# Reading an antibody interface, one substitution at a time

The target is a response regulator transcription factor from Actinomycetes, and the sequence shown may be only one domain of it. The binder is an antibody Fv, a heavy chain (H:) paired with a light chain (L:). Every structure and every binding outcome below comes from a computer model, not from an experiment.

Target sequence: MRLLEHVHDRRTRDDAAADRLSGQEAKVVTRVARGWTNNEVAADLNLSLSTVKTHLGRIQDKLSLRNRVEIAAWAWEHGIVR

Starting design, heavy then light chain: VH: QVQLQESGPGLVKPSETLSLTCTVSGGSISSDDYSWGWIRQPPGKGLEWIGSIDYLGYSDYNPSLKSRVTISVDTSKNQFSLKMNSMTAADTAVYYCARIDLVFRPGGDSARGEYFGYWGQGTLVTVSS VL: QSALTQPPSVSGAPGQRVAISCTGSSANIGPANEVHWYQQLPRTAPKLLIYGNNQRASGVPDRFSGSQSGTSASLVITGLQPEDEADYFCQSMDDETDVLVFGTGTKVTVL

Here is the predicted structure of the unmutated complex.
Amino acid sequence: MRLLEHVHDRRTRDDAAADRLSGQEAKVVTRVARGWTNNEVAADLNLSLSTVKTHLGRIQDKLSLRNRVEIAAWAWEHGIVR
Amino acid sequence: QVQLQESGPGLVKPSETLSLTCTVSGGSISSDDYSWGWIRQPPGKGLEWIGSIDYLGYSDYNPSLKSRVTISVDTSKNQFSLKMNSMTAADTAVYYCARIDLVFRPGGDSARGEYFGYWGQGTLVTVSS
Amino acid sequence: QSALTQPPSVSGAPGQRVAISCTGSSANIGPANEVHWYQQLPRTAPKLLIYGNNQRASGVPDRFSGSQSGTSASLVITGLQPEDEADYFCQSMDDETDVLVFGTGTKVTVL
């Protein structure tokens, strides 16, 4: 039984905070949670690197998170990533 | 002192394709810190962002125009370009190129906003009646 | 919808204070959505005036200032000068559409 499967069984989300993310911001969160670089996110979502950085900054402000590590932890804790 | 200059035809026939080039001087287009954008302004009207590209070729487009717009970059010439298909009279406007700058957070991995730091002088494109 | 709302015009006598509002929504103005301002003199390209809500671009006089509160932003010009007669645009990024969104523009007239 894998640790990630137990994380995915959690269906809790912070509905207020998660609902504040745009569709693109939610896509960025899931890639960051899997350890992707900004360049990898840019390539996958067909966004410029500057737009990826802006989405990260907005995610940090909306969720009151300080860095990429906190974004990833938040995403796994709240069942955003499965 | 970066400078941007638009070049291309000032007159385009209806249904044809607009092709514009922006030449960057006084600085390099090859930078992780900037993107390069196109903006238009119909006579007497406001500003509309068309799209942007970075030196690696990653691009963003205004969804309202995305189906007929392609932006490209040529780092060897320090240039980026706009192609817009199926032109109509509603596309008559002054077209600007610009450098897009970031409001950085500490560390440089994320930003609080994007703005147009430097602009070209603009080129009027008229779609013939 | 995808535009920020500004008054069409404001006016003042030389030496007076004018303020230009820029009104959006929680999707495009707020703590995560900083506002930038441009001045466009007649028949010229726009020029960056204010970035990051309240930071003056290089060479911009300190009589120009910006602020942001709630879903609105404001550009204030004190000590109004004849050369300030221009169009002024705000700009942000809409997080629902990913569009770099401009305001509707305000013509400042110096009386």

Residues are numbered sequentially along each chain. Binder residues carry the prefix H: or L:, and target residues have none.

The site is mostly helical, running from N38 to A43 and from L49 to K62, with E25 and R68 nearby and a short loop, N46 to S48, between the helices. It mixes small polar residues (S48, S50, T51, T54) with basic ones (K53, R58, K62, R68) and an acidic one, D61. In the starting model, H:D60 in CDR-H2 hydrogen-bonds to S48 and T51, H:R105 in CDR-H3 pairs with D61, and L:D95 in CDR-L3 pairs with R58 and K62.

The starting design is the first parent. A variant replaces the parent only when it is predicted to bind better. As you read each question, try answering it before going on.

1. Does the binder bind the target better with H:D109G/H:E114D/L:M93Y? No, it is predicted to bind worse, and the parent stays. In the parent, H:D109 and H:E114 sit in CDR-H3, where the first makes a backbone hydrogen bond to N38 and the second hydrogen-bonds to T54 and packs against S50. L:M93, in CDR-L3, packs against T54. The model can't place the variant reliably, so its contacts can't be compared. Glycine's extra flexibility at H:109 may count against it, but the three substitutions can't be separated.

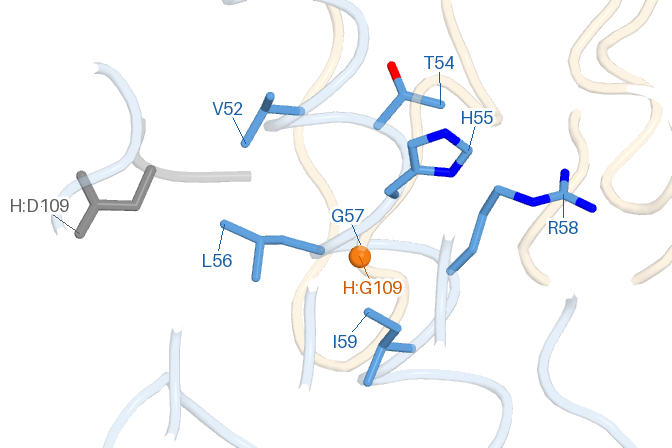
H:D109G laid onto the earlier design's pose, near target residues T54, L56, G57 and R58, with the old side chain gray, the new one orange and the target blue. Here and below, any dashes link polar atoms that lie close in one sampled model; only those that persist from model to model count as bonds in the text.

2. Is the H:F104M/H:A111R variant worth pursuing for binding? No, the model expects weaker binding, and the parent stays. Both positions are in CDR-H3. H:F104 makes only slight contact with K53, while H:A111 packs against K53 and shares a backbone-to-backbone hydrogen bond with it. No reliable pose comes back for the variant. One plausible problem is that arginine puts a positive charge beside a lysine that is already positive.

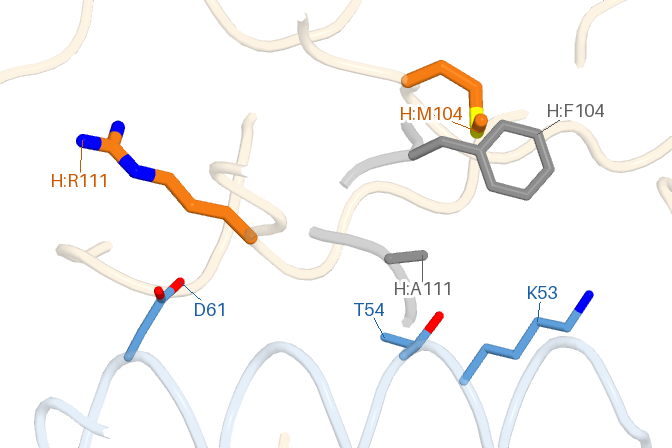
H:A111R and H:F104M laid onto the earlier design's pose, with target residues K53, T54 and D61.

3. If we make H:Y58D/H:E114L, do we lose affinity? No, predicted affinity rises, and this variant becomes the parent. In CDR-H2, H:Y58 packs against A42, A43 and S48, and its replacement H:D58 keeps only A42. In CDR-H3, H:L114 still packs against S50 but gives up the contacts with T54, including the hydrogen bond. L:D98 also stops packing against Q24. The modelled contacts shrink while the prediction improves, so they don't explain the gain, and neither substitution can claim it alone.

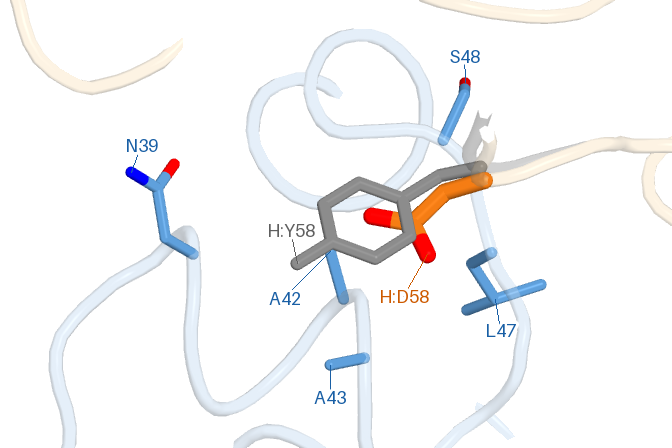
H:Y58D beside target residues N39, A42, A43, L47 and S48.

4. Does the binder bind the target better with H:D33L/H:D58N/H:D109E? Yes, better by prediction, and all three substitutions are carried forward. H:D33 in CDR-H1 goes from a slight touch on K53 to no steady contact. H:N58 packs against A42 just as H:D58 did. H:E109 keeps the salt bridge with R68 but drops the backbone hydrogen bond to N38. Elsewhere, H:L102 now packs against K53, and H:A111 and H:L114 pack against T54, while H:D32 leaves L49 and L:M93 leaves R58. The fuller CDR-H3 packing may contribute, though the gain belongs to the set.

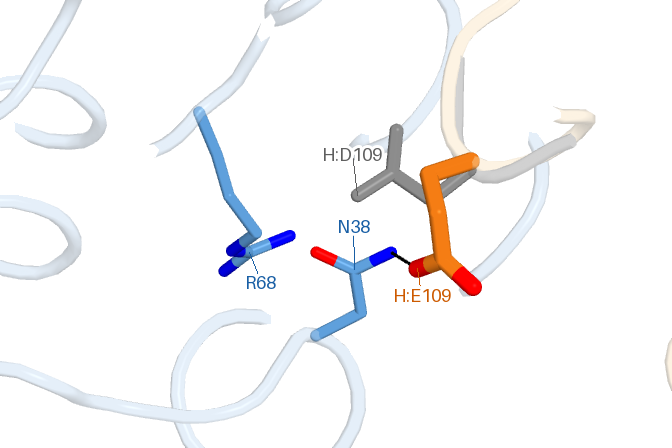
H:D109E with target residues N38 and R68.

5. Is the H:D60P/H:S110T/L:E34Y variant worth pursuing for binding? No, predicted binding is far worse, and the parent stays. H:D60 loses its hydrogen bonds to S48 and T51 and its packing on S48. H:S110, which packs against L56 and hydrogen-bonds to Q60, has no steady contact as threonine, and L:34 in CDR-L1 has none before or after. The whole pose shifts, and H:S35 loses its hydrogen bond to S50. Proline's side chain can't form hydrogen bonds, which probably matters at H:60.

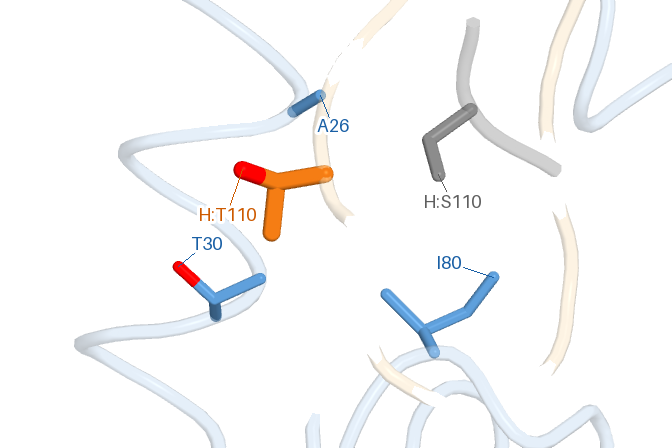
H:S110T, with the old binder laid onto the new pose, near target residues A26, T30 and I80.

6. If we make H:D32N/H:L102Y/L:M93L, do we lose affinity? Yes, predicted affinity falls a long way, and the parent stays. H:D32 trades its backbone hydrogen bond to K53 for new bonds to the backbones of L49 and S50. H:Y102 keeps S50 but loses K53, and L:L93 moves from T51 and T54 to R58. H:S35 loses its bond to S50, and H:D60 loses part of its hold on S48. Tyrosine's larger size at H:102 may disturb the fit, but the three changes came together.

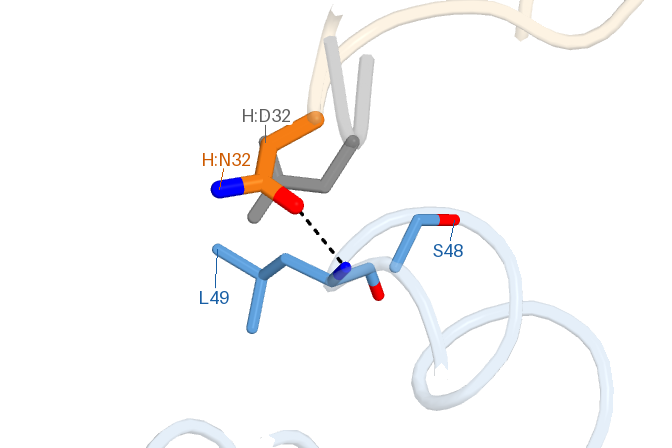
H:D32N, with the old binder laid onto the new pose, near target residues S48 and L49.

7. Does the binder bind the target better with H:L56K/H:L114F/L:D95T? No, the prediction is much worse, and the parent stays. H:L56 in CDR-H2 only grazes N39 and L49, while H:L114 packs against S50 and T54. L:D95 packs against R58 and forms a salt bridge with K62, despite lying close to the like-charged E25. The variant's pose is too uncertain to read. Threonine carries no charge, so it can't keep the salt bridge with K62, which may be part of the loss.

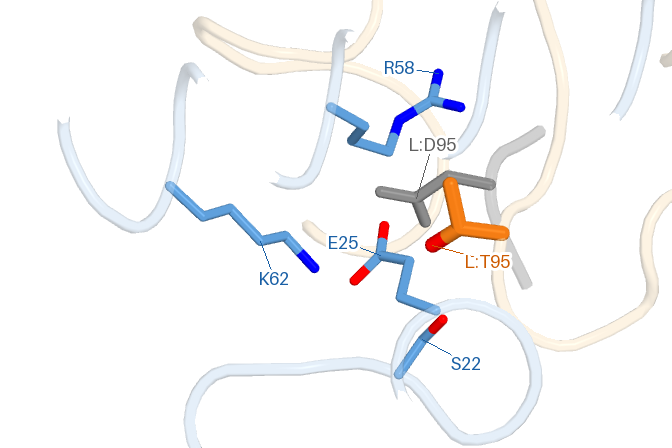
L:D95T with target residues S22, E25, R58 and K62.

8. Is the H:L56Y/H:L102N/H:S110T variant worth pursuing for binding? No, it is predicted to bind far worse, and the parent stays. H:Y56 grazes N39 and L49 just as leucine did, and H:T110 keeps L56 and Q60 while adding G57. The clearest change is at H:102, where packing against S50 and K53 fades to a slight touch on S50 and T54. H:A111 and H:L114 also leave T54. Asparagine is polar and may be a poor replacement for a greasy leucine here.

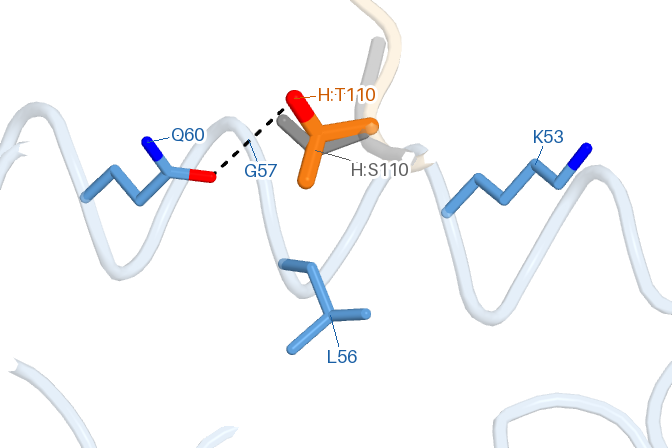
H:S110T with target residues K53, L56, G57 and Q60.

9. If we make H:R112Y/L:E34Y, do we lose affinity? No, predicted affinity is about the same, and the parent stays. H:R112 in CDR-H3 only brushes D61. As tyrosine it brushes T54, R58 and D61, and L:Y34 also lightly meets D61. L:A32 gains contacts with R58 and K62, while H:A111 and H:L114 lose T54 and L:N33 loses a hydrogen bond to R58. These small gains and losses may roughly cancel.

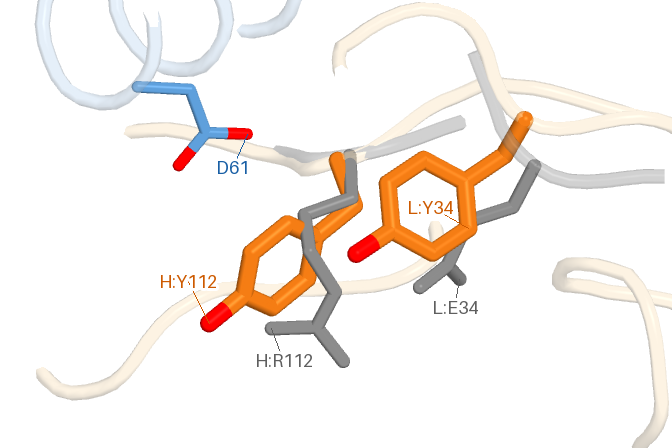
H:R112Y and L:E34Y with target residue D61.

10. Does the binder bind the target better with H:L102V/H:L114E/L:D94E? No, it is predicted to do far worse, and the parent stays. H:L102 packs against S50 and K53, H:L114 against S50 and T54, and L:D94 in CDR-L3 just meets R58. The variant has no trustworthy pose. Valine is smaller than leucine and may fill the space at H:102 less well, but any of the three could be responsible.

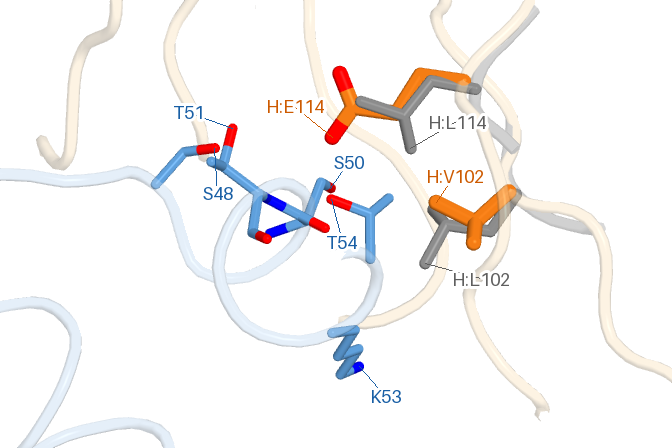
H:L114E and H:L102V laid onto the earlier design's pose, with target residues S48, S50, T51, K53 and T54.

11. Is the H:S59A/H:S110G/L:E96D variant worth pursuing for binding? Not for binding, since the prediction is about the same, and the parent stays. H:S59 in CDR-H2 grazes N46, L47 and S48, and alanine keeps only N46. H:G110 no longer packs against L56 but makes a backbone hydrogen bond to Q60, which may compensate. L:96 has no steady contact in either version. H:L102 does lose its packing on S50.

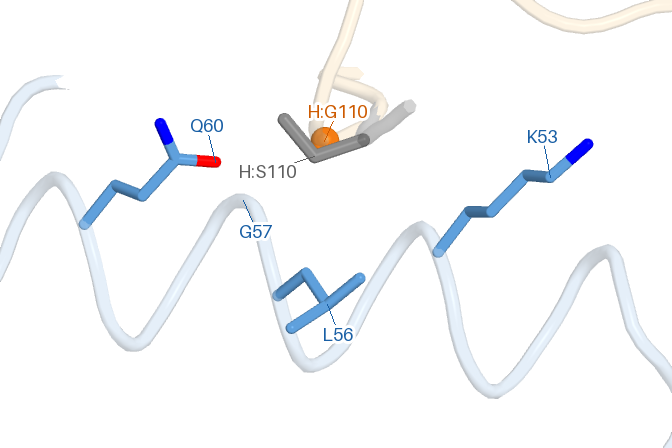
H:S110G with target residues K53, L56, G57 and Q60.

12. If we make H:E109D/H:S110T/L:A32D, do we lose affinity? No, it is predicted to hold about level, and the parent stays. H:D109 loses the salt bridge with R68 and lightly touches K53 instead. H:T110 keeps both of serine's contacts. L:D32 gains a salt bridge with R20 but sits near D61, which is also negative. That new attraction and repulsion may offset each other.

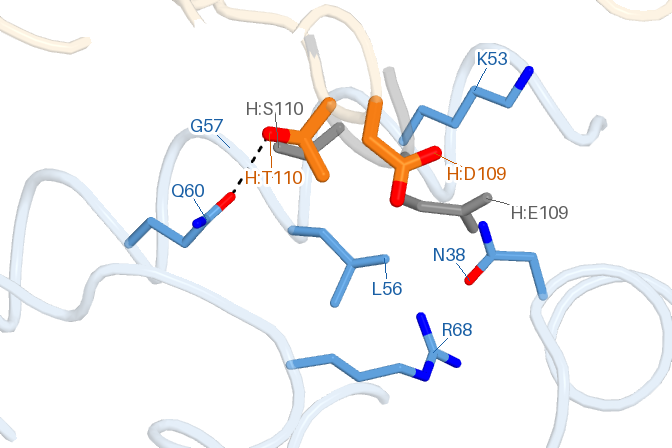
H:S110T and H:E109D with target residues N38, K53, L56, G57, Q60 and R68.

13. Does the binder bind the target better with H:R105T/H:A111V/H:R112H? No, worse by prediction, and the parent stays. H:R105 packs against G57 and Q60 and pairs with D61, and threonine loses all of this. H:V111 still packs against K53 and T54 but loses the backbone hydrogen bond to K53. H:H112 gains contacts with R58 and D61, evidently not enough to compensate. Uncharged threonine can't pair with D61, a likely part of the cost.

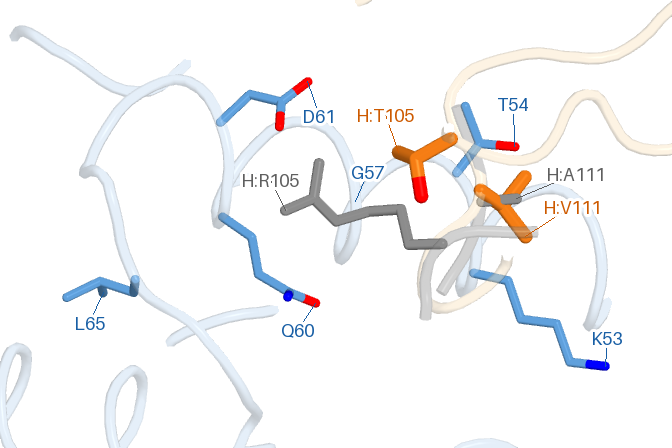
H:A111V and H:R105T with target residues K53, T54, G57, Q60, D61 and L65.

14. Is the H:F104K/H:A111P/L:A32V variant worth pursuing for binding? No, weaker binding is predicted, and the parent stays. H:K104 loses the slight contact with K53. H:P111 keeps its packing on K53 but loses T54 and the backbone hydrogen bond. L:V32 gains contacts, yet H:R105, H:S110 and H:L114 each lose some packing. Proline limits backbone hydrogen bonding, which may explain the bond lost at H:111.

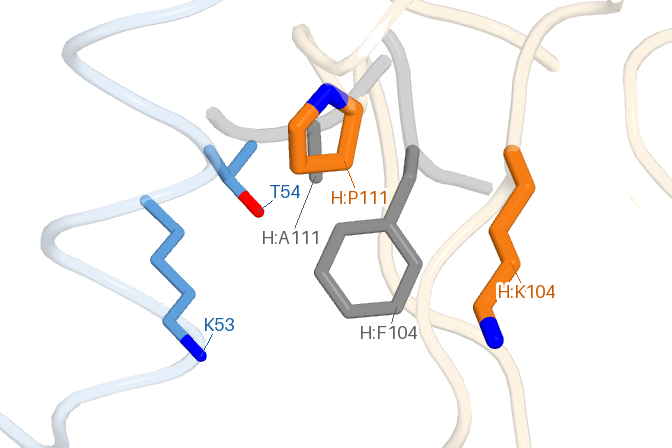
H:A111P and H:F104K with target residues K53 and T54.

15. If we make H:S110T/L:E34Y, do we lose affinity? No, predicted affinity is essentially kept, and the parent stays. H:T110 repeats serine's contacts with L56 and Q60, as might be expected of two small hydroxyl side chains, and L:Y34 has no steady contact. This pair also appears in trial 5, on the same parent. Since it is nearly neutral here, the large predicted loss there points to H:D60P.

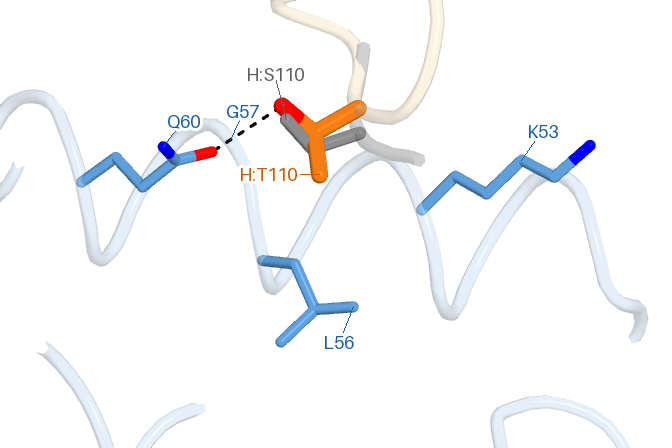
H:S110T with target residues K53, L56, G57 and Q60.

16. Does the binder bind the target better with H:D54N/H:L114T/L:P31A? No, it is predicted to be far worse, and the parent stays. H:D54 in CDR-H2 hydrogen-bonds to the backbone of L49, H:L114 packs against S50 and T54, and L:P31 in CDR-L1 lightly touches D61. The new contacts can't be read with confidence. Threonine is less greasy than leucine and may pack less well at H:114, but the blame can't be divided.

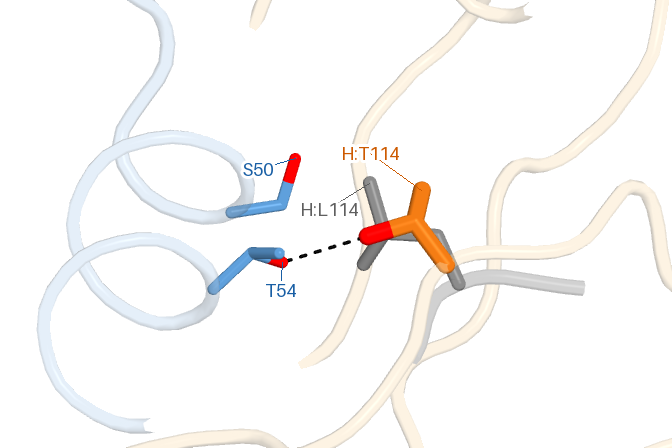
H:L114T with target residues S50 and T54.

17. Is the H:D32E/H:D60Y variant worth pursuing for binding? No, predicted binding drops sharply, and the parent stays. H:D32 makes a backbone hydrogen bond to K53, and H:D60 bonds to S48 and T51. The variant's pose is not dependable. Tyrosine is much bulkier than aspartate and uncharged, so it may not fit where H:D60 sits, though H:D32E could also contribute.

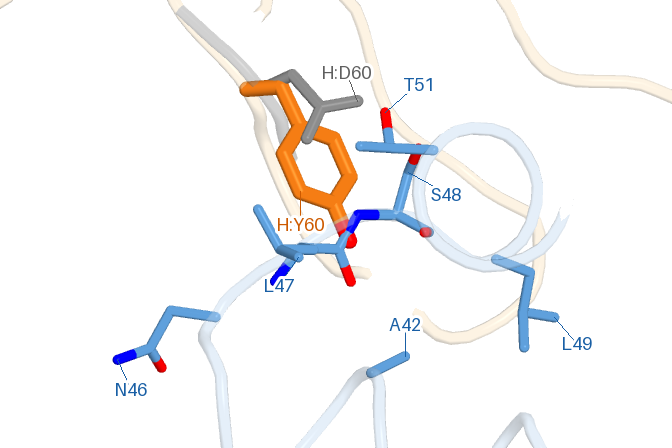
H:D60Y laid onto the earlier design's pose, with target residues A42, N46, L47, S48, L49 and T51.

18. If we make H:L102I/H:R112Y/L:E34Y, do we lose affinity? No, we are predicted to gain it, and this variant becomes the parent. H:I102 still packs against S50 but not K53, while H:Y112 and L:Y34 have no steady contact. Contacts from H:D32 to K53, H:R105 to D61 and L:N33 to R58 also disappear. Trial 9 tests H:R112Y/L:E34Y on the same parent and finds little change, so the gain points to H:L102I, at least alongside that pair. The contacts don't show why.

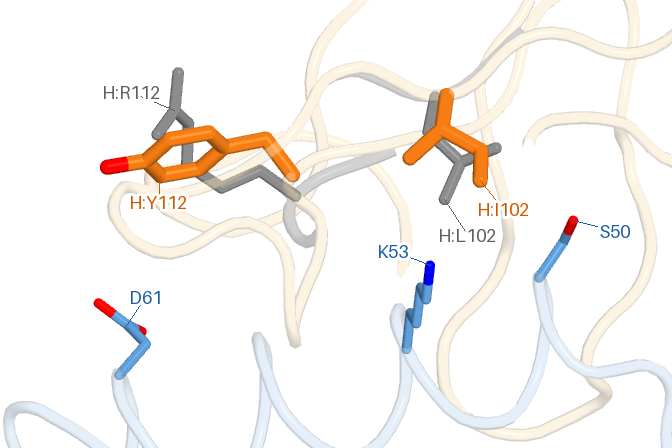
H:L102I and H:R112Y with target residues S50, K53 and D61.

The last parent is the overall best, predicted to bind far better than the starting design.

Final design, heavy then light chain: VH: QVQLQESGPGLVKPSETLSLTCTVSGGSISSDLYSWGWIRQPPGKGLEWIGSIDYLGNSDYNPSLKSRVTISVDTSKNQFSLKMNSMTAADTAVYYCARIDIVFRPGGESAYGLYFGYWGQGTLVTVSS VL: QSALTQPPSVSGAPGQRVAISCTGSSANIGPANYVHWYQQLPRTAPKLLIYGNNQRASGVPDRFSGSQSGTSASLVITGLQPEDEADYFCQSMDDETDVLVFGTGTKVTVL

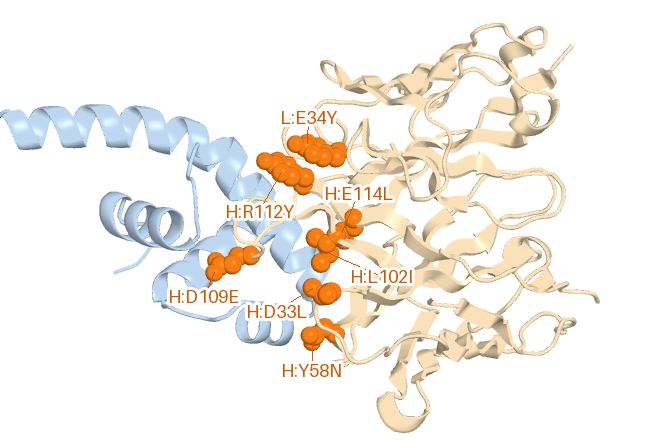
The whole final complex, with the target pale blue, the binder pale orange and the side chains that differ from the start shown as orange spheres.

What does this target want from a binder? The predictions favor a compact acid at H:60, where aspartate holds S48 and T51. Proline there is the best-isolated loss, and tyrosine also fails, though in company. At H:102 they favor a greasy, branched side chain against S50: isoleucine looks better than leucine, while asparagine, tyrosine and valine all appear in losing sets. Leucine at H:114 suits S50 and T54, and phenylalanine, glutamate and threonine each arrive with a large predicted loss, never alone.

Small alanine at H:111 lies close to K53, and arginine, valine and proline there all sit in worse variants. Arginine at H:105 seems worth keeping for its packing on G57 and Q60, since its salt bridge with D61 is absent from the final model. Acids at H:54 and L:95 face the L49 backbone and the basic R58, and the only variants that replace them do much worse, again in company.

Other positions are more forgiving. H:110 accepts serine or threonine, and probably glycine. H:109 can be glutamate or aspartate with little predicted difference, while glycine appears only in a losing set. Asparagine at H:58 keeps contact with A42. The main things to avoid are breaking the hydrogen bonds of H:D60, adding positive charge beside K53, and putting polar or oversized side chains at H:102. A count of contacts is a poor guide by itself, because two of the predicted improvements come with fewer of them.